Nanobody mutants against a Clostridiales stage 0 sporulation protein A homolog

Target sequence: MIQEICVIDDNGADLIVDIRKAFMEKQEKIKLTLKNTKQLEDVLDMIPNLIIINEDKLEINIYDMVKQIRNDDNNSITPIIVVSSNSSKRHAIDVMKEMVQYYIRRPFESEYVYYLIKNFLELLQINRRISPLTGLPRKCTNTSRNKKENIKKRKISECYI

Starting nanobody sequence: QVQLQESGGGLVQAGGSLRLSCAASGSTSGIYGMGWYRQAPGKQREFVAISFEGENYYAGSVKGRFTISRDNAKNTVYLQMNSLEPEDTAVYYCNVRAGTNQYWGQGTQVTVSA

Predicted starting complex, target first:
């Protein structure tokens, strides 16, 4: 299943192409949408699974960008990754304090970014499958649960879809 | 080594259309992206559009007016530019990405008169 990722980049297409190339080298599809700062309302209307922001030459500062995203009711918890050429550890910490899930410094290795994004998306997908109240999968397909003891467990499992 | 041949630029009135072409030749295996950048006098080169593995990305300023397309059999990328405005005036550069390298065309002038 392909998850929607929005890349906000005022500095061109290099970041989105780098990410696409990293996934292509692993023979995996990924859907990426390129937007700029002036299109932030469009990004918020998409309600993407993940927002990746290129901080380099961003038209507004990163803190104002993140604040606008978090102030939107539909995106208040949407995951954010920031990519930046700023190597200051203090800056990275300050950005992550603003409910930014990860800060990637340039230069970065293609394979590192691939696994970071892939593992993050897999974690998001797992969390959506598991009900917070029961800890059971949200979709309980029926095949049916078919051994005698297992039939009882499966009937319970199916109730937790 | 990839060689690029651009064509299709010229002078057009505002509201008009142009179609740019860029054909890649030489060592074209491994091309994964083909696209267009532009540079107006006194400004930095800016992204216009890129076609990557069947997906197209556009700068916000041209989305809805410009259409990128690609003929992989000919290793050629096209930029259909509609509803041209004077601010679209620039030298347009073909950009090809292959392996770890980027290749640039010589540029073709597009001039949009009021």
């Amino acid at each position: 299943m392909i998850q929607e990722i929005c890349v906000i980049d005022d500095n061109g297409a290099d970041l989105i192409v780098d990410i696409r190339k990293a996934f292509m080298e692993k023979q995996e599809k990924i859907k990426l949408t390129l937007k700029n700062t002036k299109q932030l309302e469009d990004v918020l209307d998409m309600i993407p699974n993940l927002i990746i922001i290129n901080e380099d030459k961003l038209e507004i500062n990163i803190y104002d960008m993140v604040k606008q995203i978090r102030n939107d009711d539909n995106n208040s918890i949407t995951p954010i990754i920031v990519v930046s050429s700023n190597s200051s550890k203090r800056h990275a910490i300050d950005v992550m304090k603003e409910m930014v899930q990860y800060y990637i410094r340039r230069p970065f290795e293609s394979e590192y970014v691939y696994y970071l994004i892939k593992n993050f998306l897999e974690l998001l997908q797992i969390n959506r499958r598991i009900s917070p109240l029961t800890g059971l999968p949200r979709k309980c397909t029926n095949t049916s649960r078919n051994k005698k003891e297992n039939i009882k467990k499966r009937k319970i499992s199916e109730c937790y879809i | 080594q990839v060689q690029l041949q651009e064509s299709g630029g010229g002078l057009v009135q505002a509201g008009g259309s142009l179609r740019l072409s860029c054909a890649a030749s030489g060592s074209t295996s491994g091309i994964y992206g083909m696209g267009w950048y532009r540079q107006a006098p006194g400004k930095q080169r800016e992204f216009v559009a890129i076609s990557f593995e069947g997906e197209n990305y556009y700068a916000g300023s041209v989305k809805g007016r410009f259409t990128i397309s690609r003929d992989n059999a000919k290793n050629t990328v096209y930029l259909q530019m509609n509803s041209l405005e004077p601010e679209d005036t620039a030298v347009y550069y073909c950009n090809v990405r292959a392996g770890t390298n980027q290749y640039w065309g010589q540029g073709t002038q597009v001039t949009v008169s009021a």

The target is the stage 0 sporulation protein A homolog of a Clostridiales bacterium, possibly a single domain of it. The site spans a helix bearing Asp14, Ile16, Val17, Arg20, Lys21 and Met24, a strand bearing Leu32, Leu34 and Lys35, and nearby loops. The starting nanobody meets it mainly through CDR2, helped by CDR1, CDR3 and the framework. Numbering is sequential along each chain and follows no antibody scheme. Every structure and binding outcome here is computed, not measured.

The starting nanobody is the first working design. Ile50Leu changes a CDR2 residue that rests against target Val17. The predicted affinity of this mutant roughly equals that of the working design, so Ile50 stays. The leucine only grazes target Ala13 and Val17, suggesting that close packing here matters little.

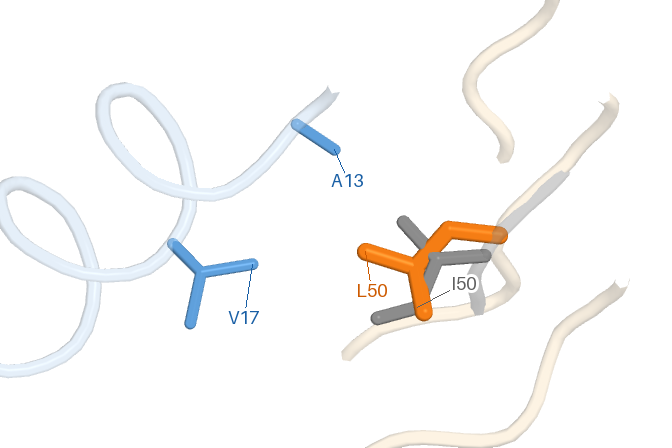
Ile50Leu beside target Ala13 and Val17, with the old side chain gray, the new one orange and target residues blue. These views use one predicted model apiece and draw its polar contacts as dashes; the text goes by what most predictions agree on, which may be fewer bonds.

Phe52Trp enlarges a CDR2 ring that lies across target Val17, Arg20, Lys21 and Met24. Of the two designs, the better predicted binder is by far the working design. The mutant cannot be placed reliably on the target, perhaps because the indole is too bulky.

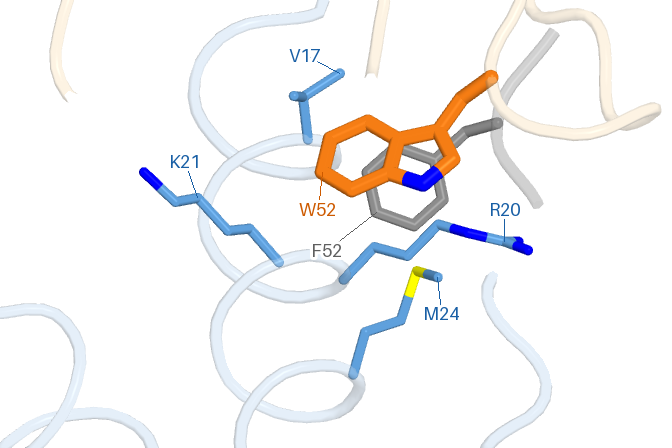
Phe52Trp with target Val17, Arg20, Lys21 and Met24.

Tyr57Gly removes a CDR2 side chain that touches target Ile16 and Leu34 and hydrogen-bonds to Arg20. The computed verdict on binding is unfavorable. Glycine hardly reaches Leu34, and the nanobody shifts: its Tyr32, Ile50 and Phe52 trade contacts with target Lys21 or Val17 for Arg20, Ala13 and Ile16, respectively. The ring probably provides useful hydrophobic cover for the strand.

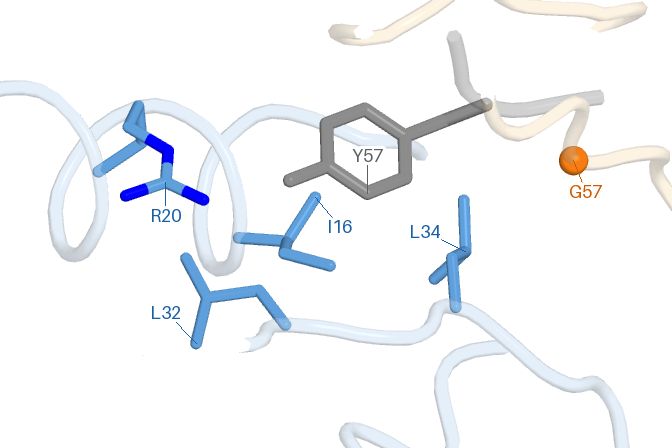
Tyr57Gly with target Ile16, Arg20, Leu32 and Leu34.

Glu55Asn shortens and neutralizes a CDR2 residue lying against target Arg20. With this replacement, the nanobody is expected to bind less tightly. No dependable binding geometry emerges, so lost attraction to this basic surface is only a possible explanation.

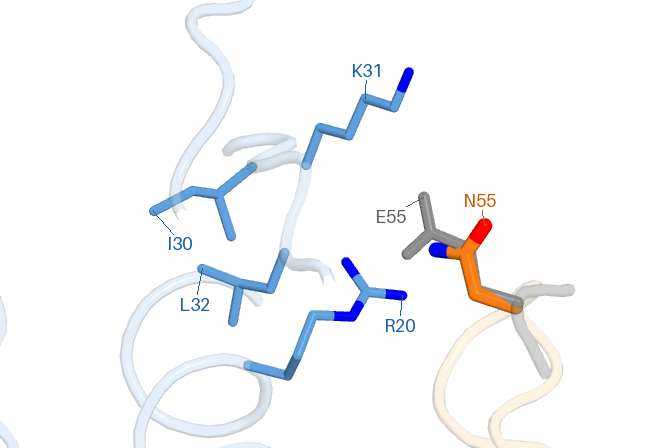
Glu55Asn laid onto the earlier design's pose, with target Arg20, Ile30, Lys31 and Leu32.

Phe52Ser puts a small polar residue in place of the ring covering the target helix from Val17 to Met24. In the prediction it seems inconsequential for binding, and Phe52 stays. Serine still touches Val17, and the backbones of binder residues 52 and 53 hydrogen-bond to target Arg20, which loses its bond to binder Tyr57. The new bonds may offset the missing ring.

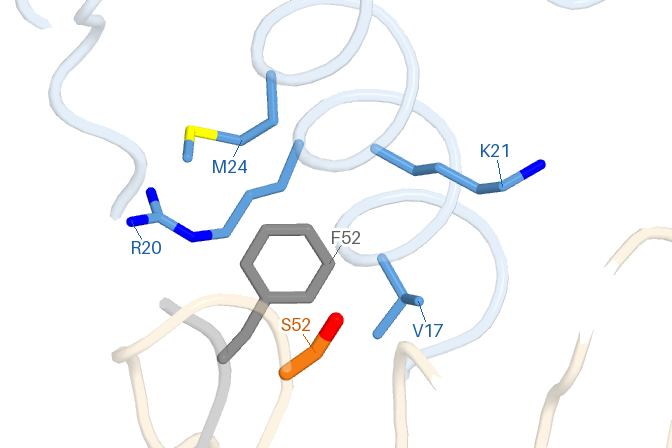
Phe52Ser with target Val17, Arg20, Lys21 and Met24.

Arg97Asn changes a CDR3 residue that forms a salt bridge with target Asp14 and leans on Val17. The mutant's predicted affinity exceeds that of the working design, and the replacement is carried forward. Asparagine keeps the Val17 contact without the salt bridge, and the shorter side chain may let the nanobody settle more comfortably. Binder Tyr32, Ile50 and Phe52 change partners just as they do with Tyr57Gly, so that shift alone does not explain the gain.

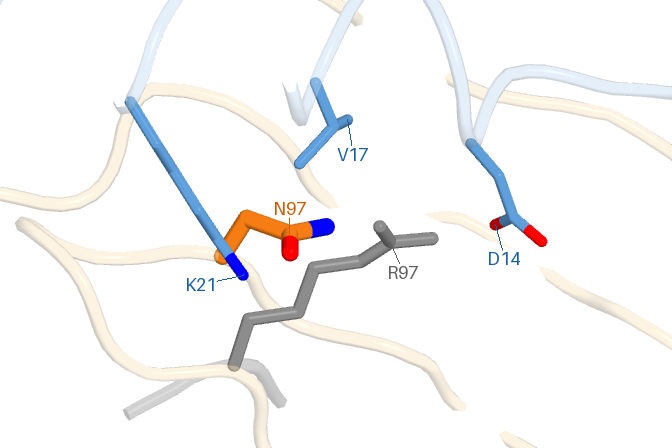
Arg97Asn with target Asp14, Val17 and Lys21.

Tyr57Phe removes the hydroxyl from a binder residue that now sits on target Leu34 and hydrogen-bonds to its backbone. Neither the mutant nor the working design is clearly the better predicted binder, so Tyr57 stays. Phenylalanine contacts target Thr33 and Leu34, and this packing may compensate for the lost bond.

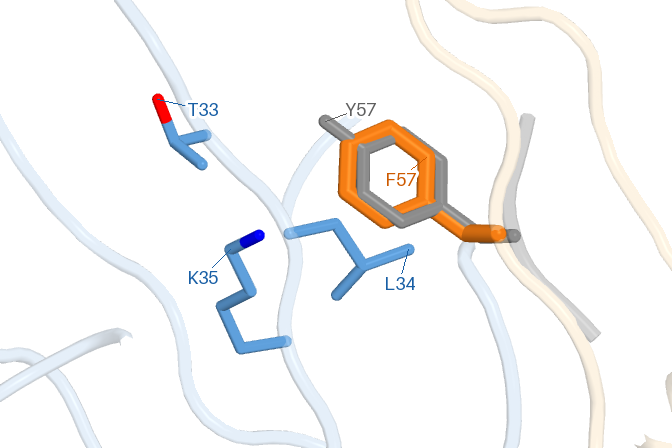
Tyr57Phe with target Thr33, Leu34 and Lys35.

Glu53Asp shortens a CDR2 side chain that now lies along target Arg20 and forms a salt bridge with it. For this replacement, the predicted binding verdict is unfavorable. Aspartate retains both interactions, so the contacts do not explain the decline.

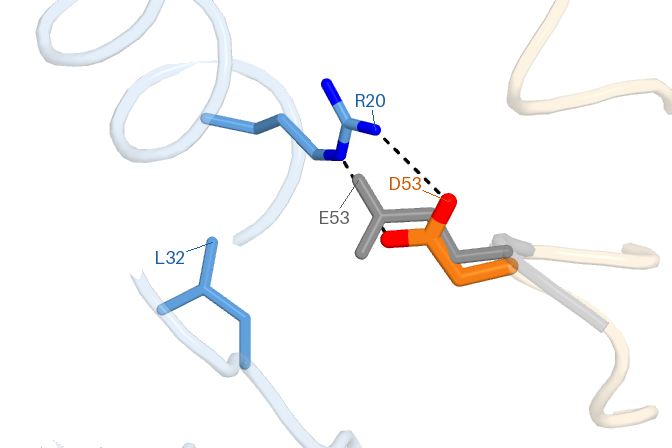
Glu53Asp with target Arg20 and Leu32.

Phe52Tyr adds a hydroxyl to the binder ring now lodged among target Ile16, Val17, Arg20 and Leu32. The mutant is expected to bind more tightly and becomes the working design. The nanobody moves again, setting Tyr52 against target Ala13, Ile16 and Leu34. Binder Glu46 and Glu55 gain salt bridges to target Lys57 and Lys35, respectively, and binder Phe47 reaches target Asn11, while binder Tyr32, Ile50 and Glu53 lose some packing. The hydroxyl plausibly favors a placement with better charge pairing.

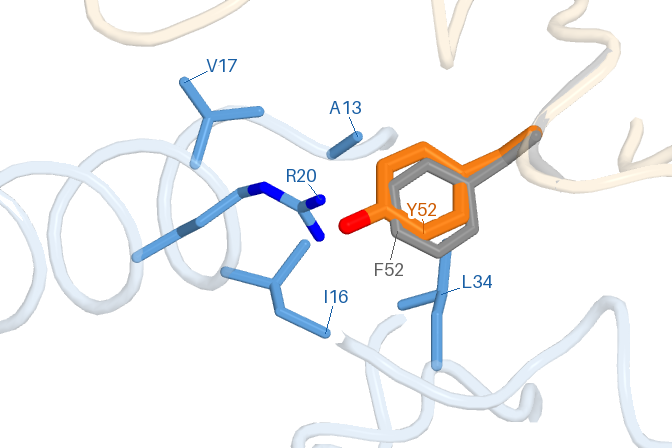
Phe52Tyr, with the old binder laid onto the new pose, beside target Ala13, Ile16, Val17, Arg20 and Leu34.

Gly99Thr adds a branched side chain where CDR3 just brushes target Met24. In the model it seems strongly unfavorable to binding. The mutant has no well-defined position on the target, possibly because the loop needs glycine's small size or backbone freedom.

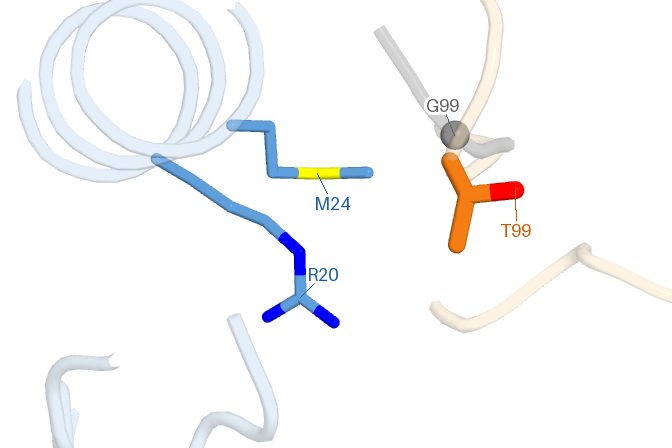
Gly99Thr laid onto the earlier design's pose, with target Arg20 and Met24.

Gly99Lys puts a long, flexible, positive side chain at the same spot near target Met24. Its predicted affinity trails far behind that of the working design. The complex is again uncertain, which suggests that the difficulty goes beyond threonine's branching.

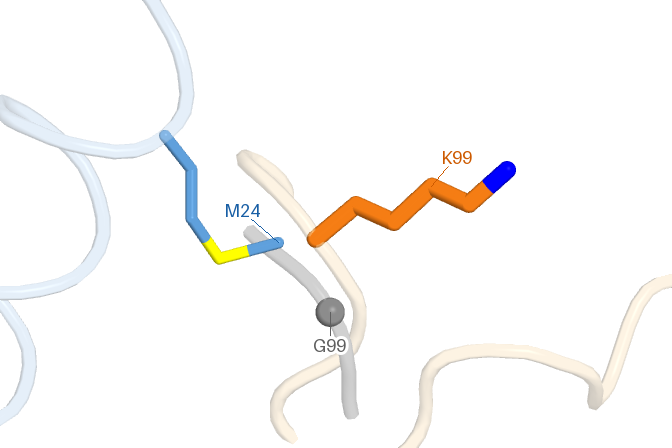
Gly99Lys with target Met24.

Tyr52His substitutes a smaller, more polar ring for the one touching target Ala13, Ile16 and Leu34. Of the two, the working design is much the better predicted binder. No trustworthy docking results for the mutant. Histidine may cover this hydrophobic patch too poorly to hold the placement adopted with tyrosine.

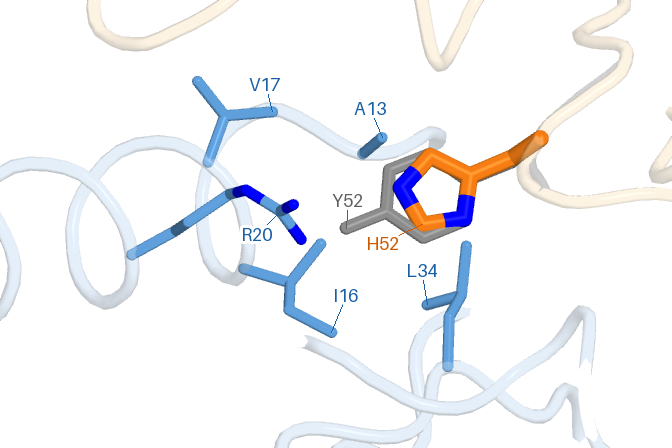
Tyr52His laid onto the earlier design's pose, with target Ala13, Ile16, Val17, Arg20 and Leu34.

Gly99Tyr places an aromatic ring where the binder's glycine skims target Met24. The computed verdict is strongly unfavorable, and the binding geometry is unresolved. Since branched, charged and aromatic residues fare alike, limited room or a glycine-dependent loop shape is the likely cause.

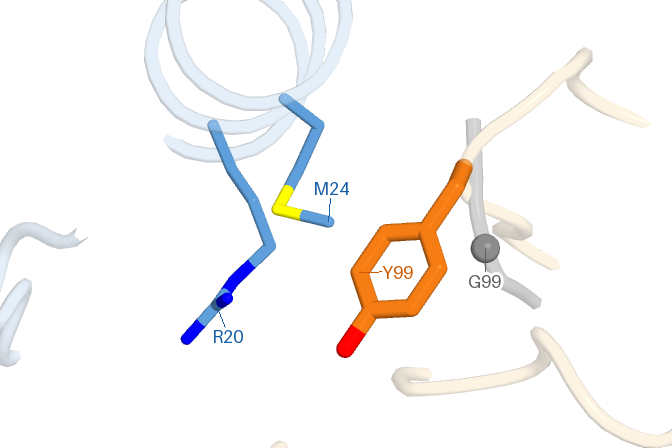
Gly99Tyr with target Arg20 and Met24.

Tyr32Gln replaces a CDR1 ring resting on target Arg20. With it, the nanobody is expected to bind less tightly. Glutamine scarcely meets Arg20, and a new hydrogen bond from binder Gln102 to target Asp14 apparently does not make up the loss. A flat ring probably suits the arginine better.

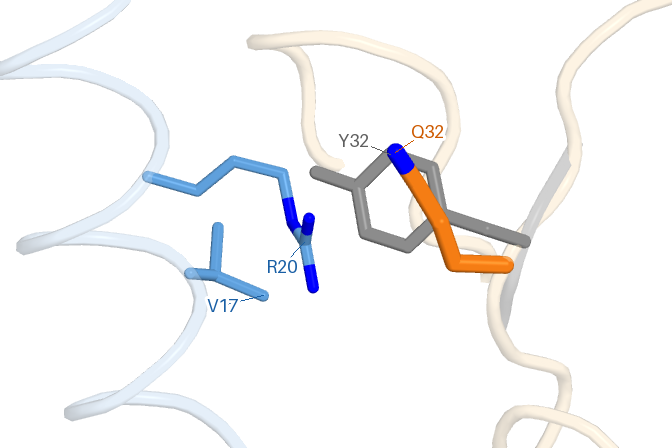
Tyr32Gln with target Val17 and Arg20.

Gly54Arg adds a large, charged side chain at a CDR2 position with no consistent target contact. It seems inconsequential for predicted binding and is not kept. Arginine finds no lasting partner either, and probably faces solvent.

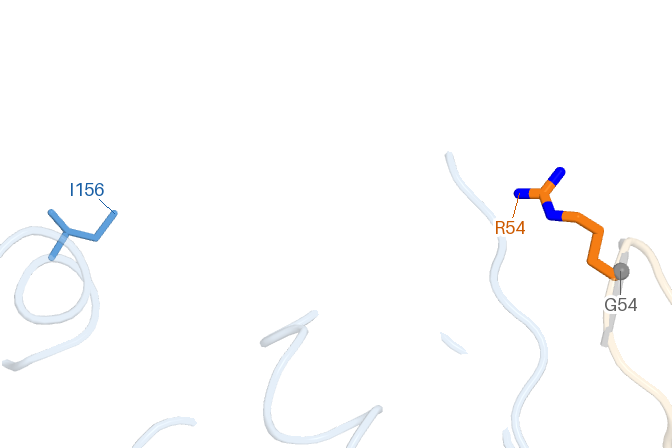
Gly54Arg with target Ile156.

Tyr57Phe is now made in the design carrying Asn97 and Tyr52, where binder Tyr57 lies along target Leu34, Lys35 and Asn36 and hydrogen-bonds to the Leu34 backbone. The mutant's predicted affinity exceeds that of the working design, and the replacement is kept. Phenylalanine preserves the packing without the bond. In this placement the hydroxyl may cost more to bury than its bond repays, whereas earlier the trade is about even.

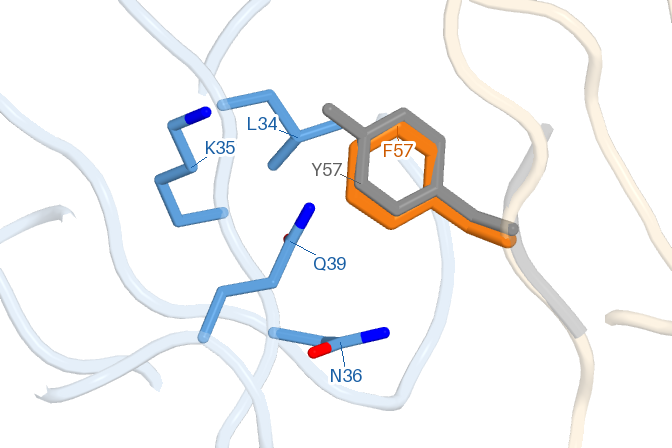
Tyr57Phe with target Leu34, Lys35, Asn36 and Gln39.

The best design overall is Phe52Tyr/Tyr57Phe/Arg97Asn. It has a confidently modelled interface and is predicted to bind far better than the starting nanobody.

Final nanobody sequence: QVQLQESGGGLVQAGGSLRLSCAASGSTSGIYGMGWYRQAPGKQREFVAISYEGENFYAGSVKGRFTISRDNAKNTVYLQMNSLEPEDTAVYYCNVNAGTNQYWGQGTQVTVSA

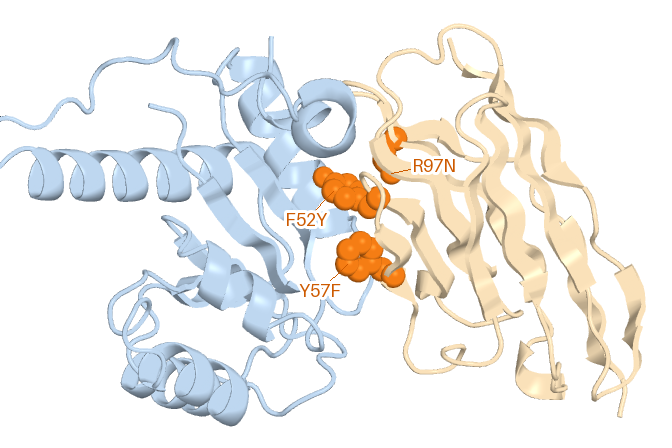
The whole final complex, with the target pale blue, the binder pale orange and side chains that differ from the start as orange spheres.

Against this target, the predictions favor aromatic packing surrounded by acidic residues. Binder Tyr52 covers target Ala13, Ile16 and Leu34, binder Phe57 follows target Leu34 through Asn36, binder Tyr32 rests on target Arg20, and framework Phe47 meets target Asn11 and Gly12. Around them, binder Glu46, Glu53 and Glu55 pair with target Lys57, Arg20 and Lys35, respectively, although no mutant tests the framework positions. At binder position 97, beside target Val17, a short neutral asparagine is preferred to arginine.

The predictions also favor keeping the binder's Gly99 and avoiding tryptophan or histidine at 52, glycine at 57, glutamine at 32, aspartate at 53 and asparagine at 55. Some of these preferences come from earlier placements of the nanobody and may depend on them, as phenylalanine at 57 is favored only once Tyr52 is present.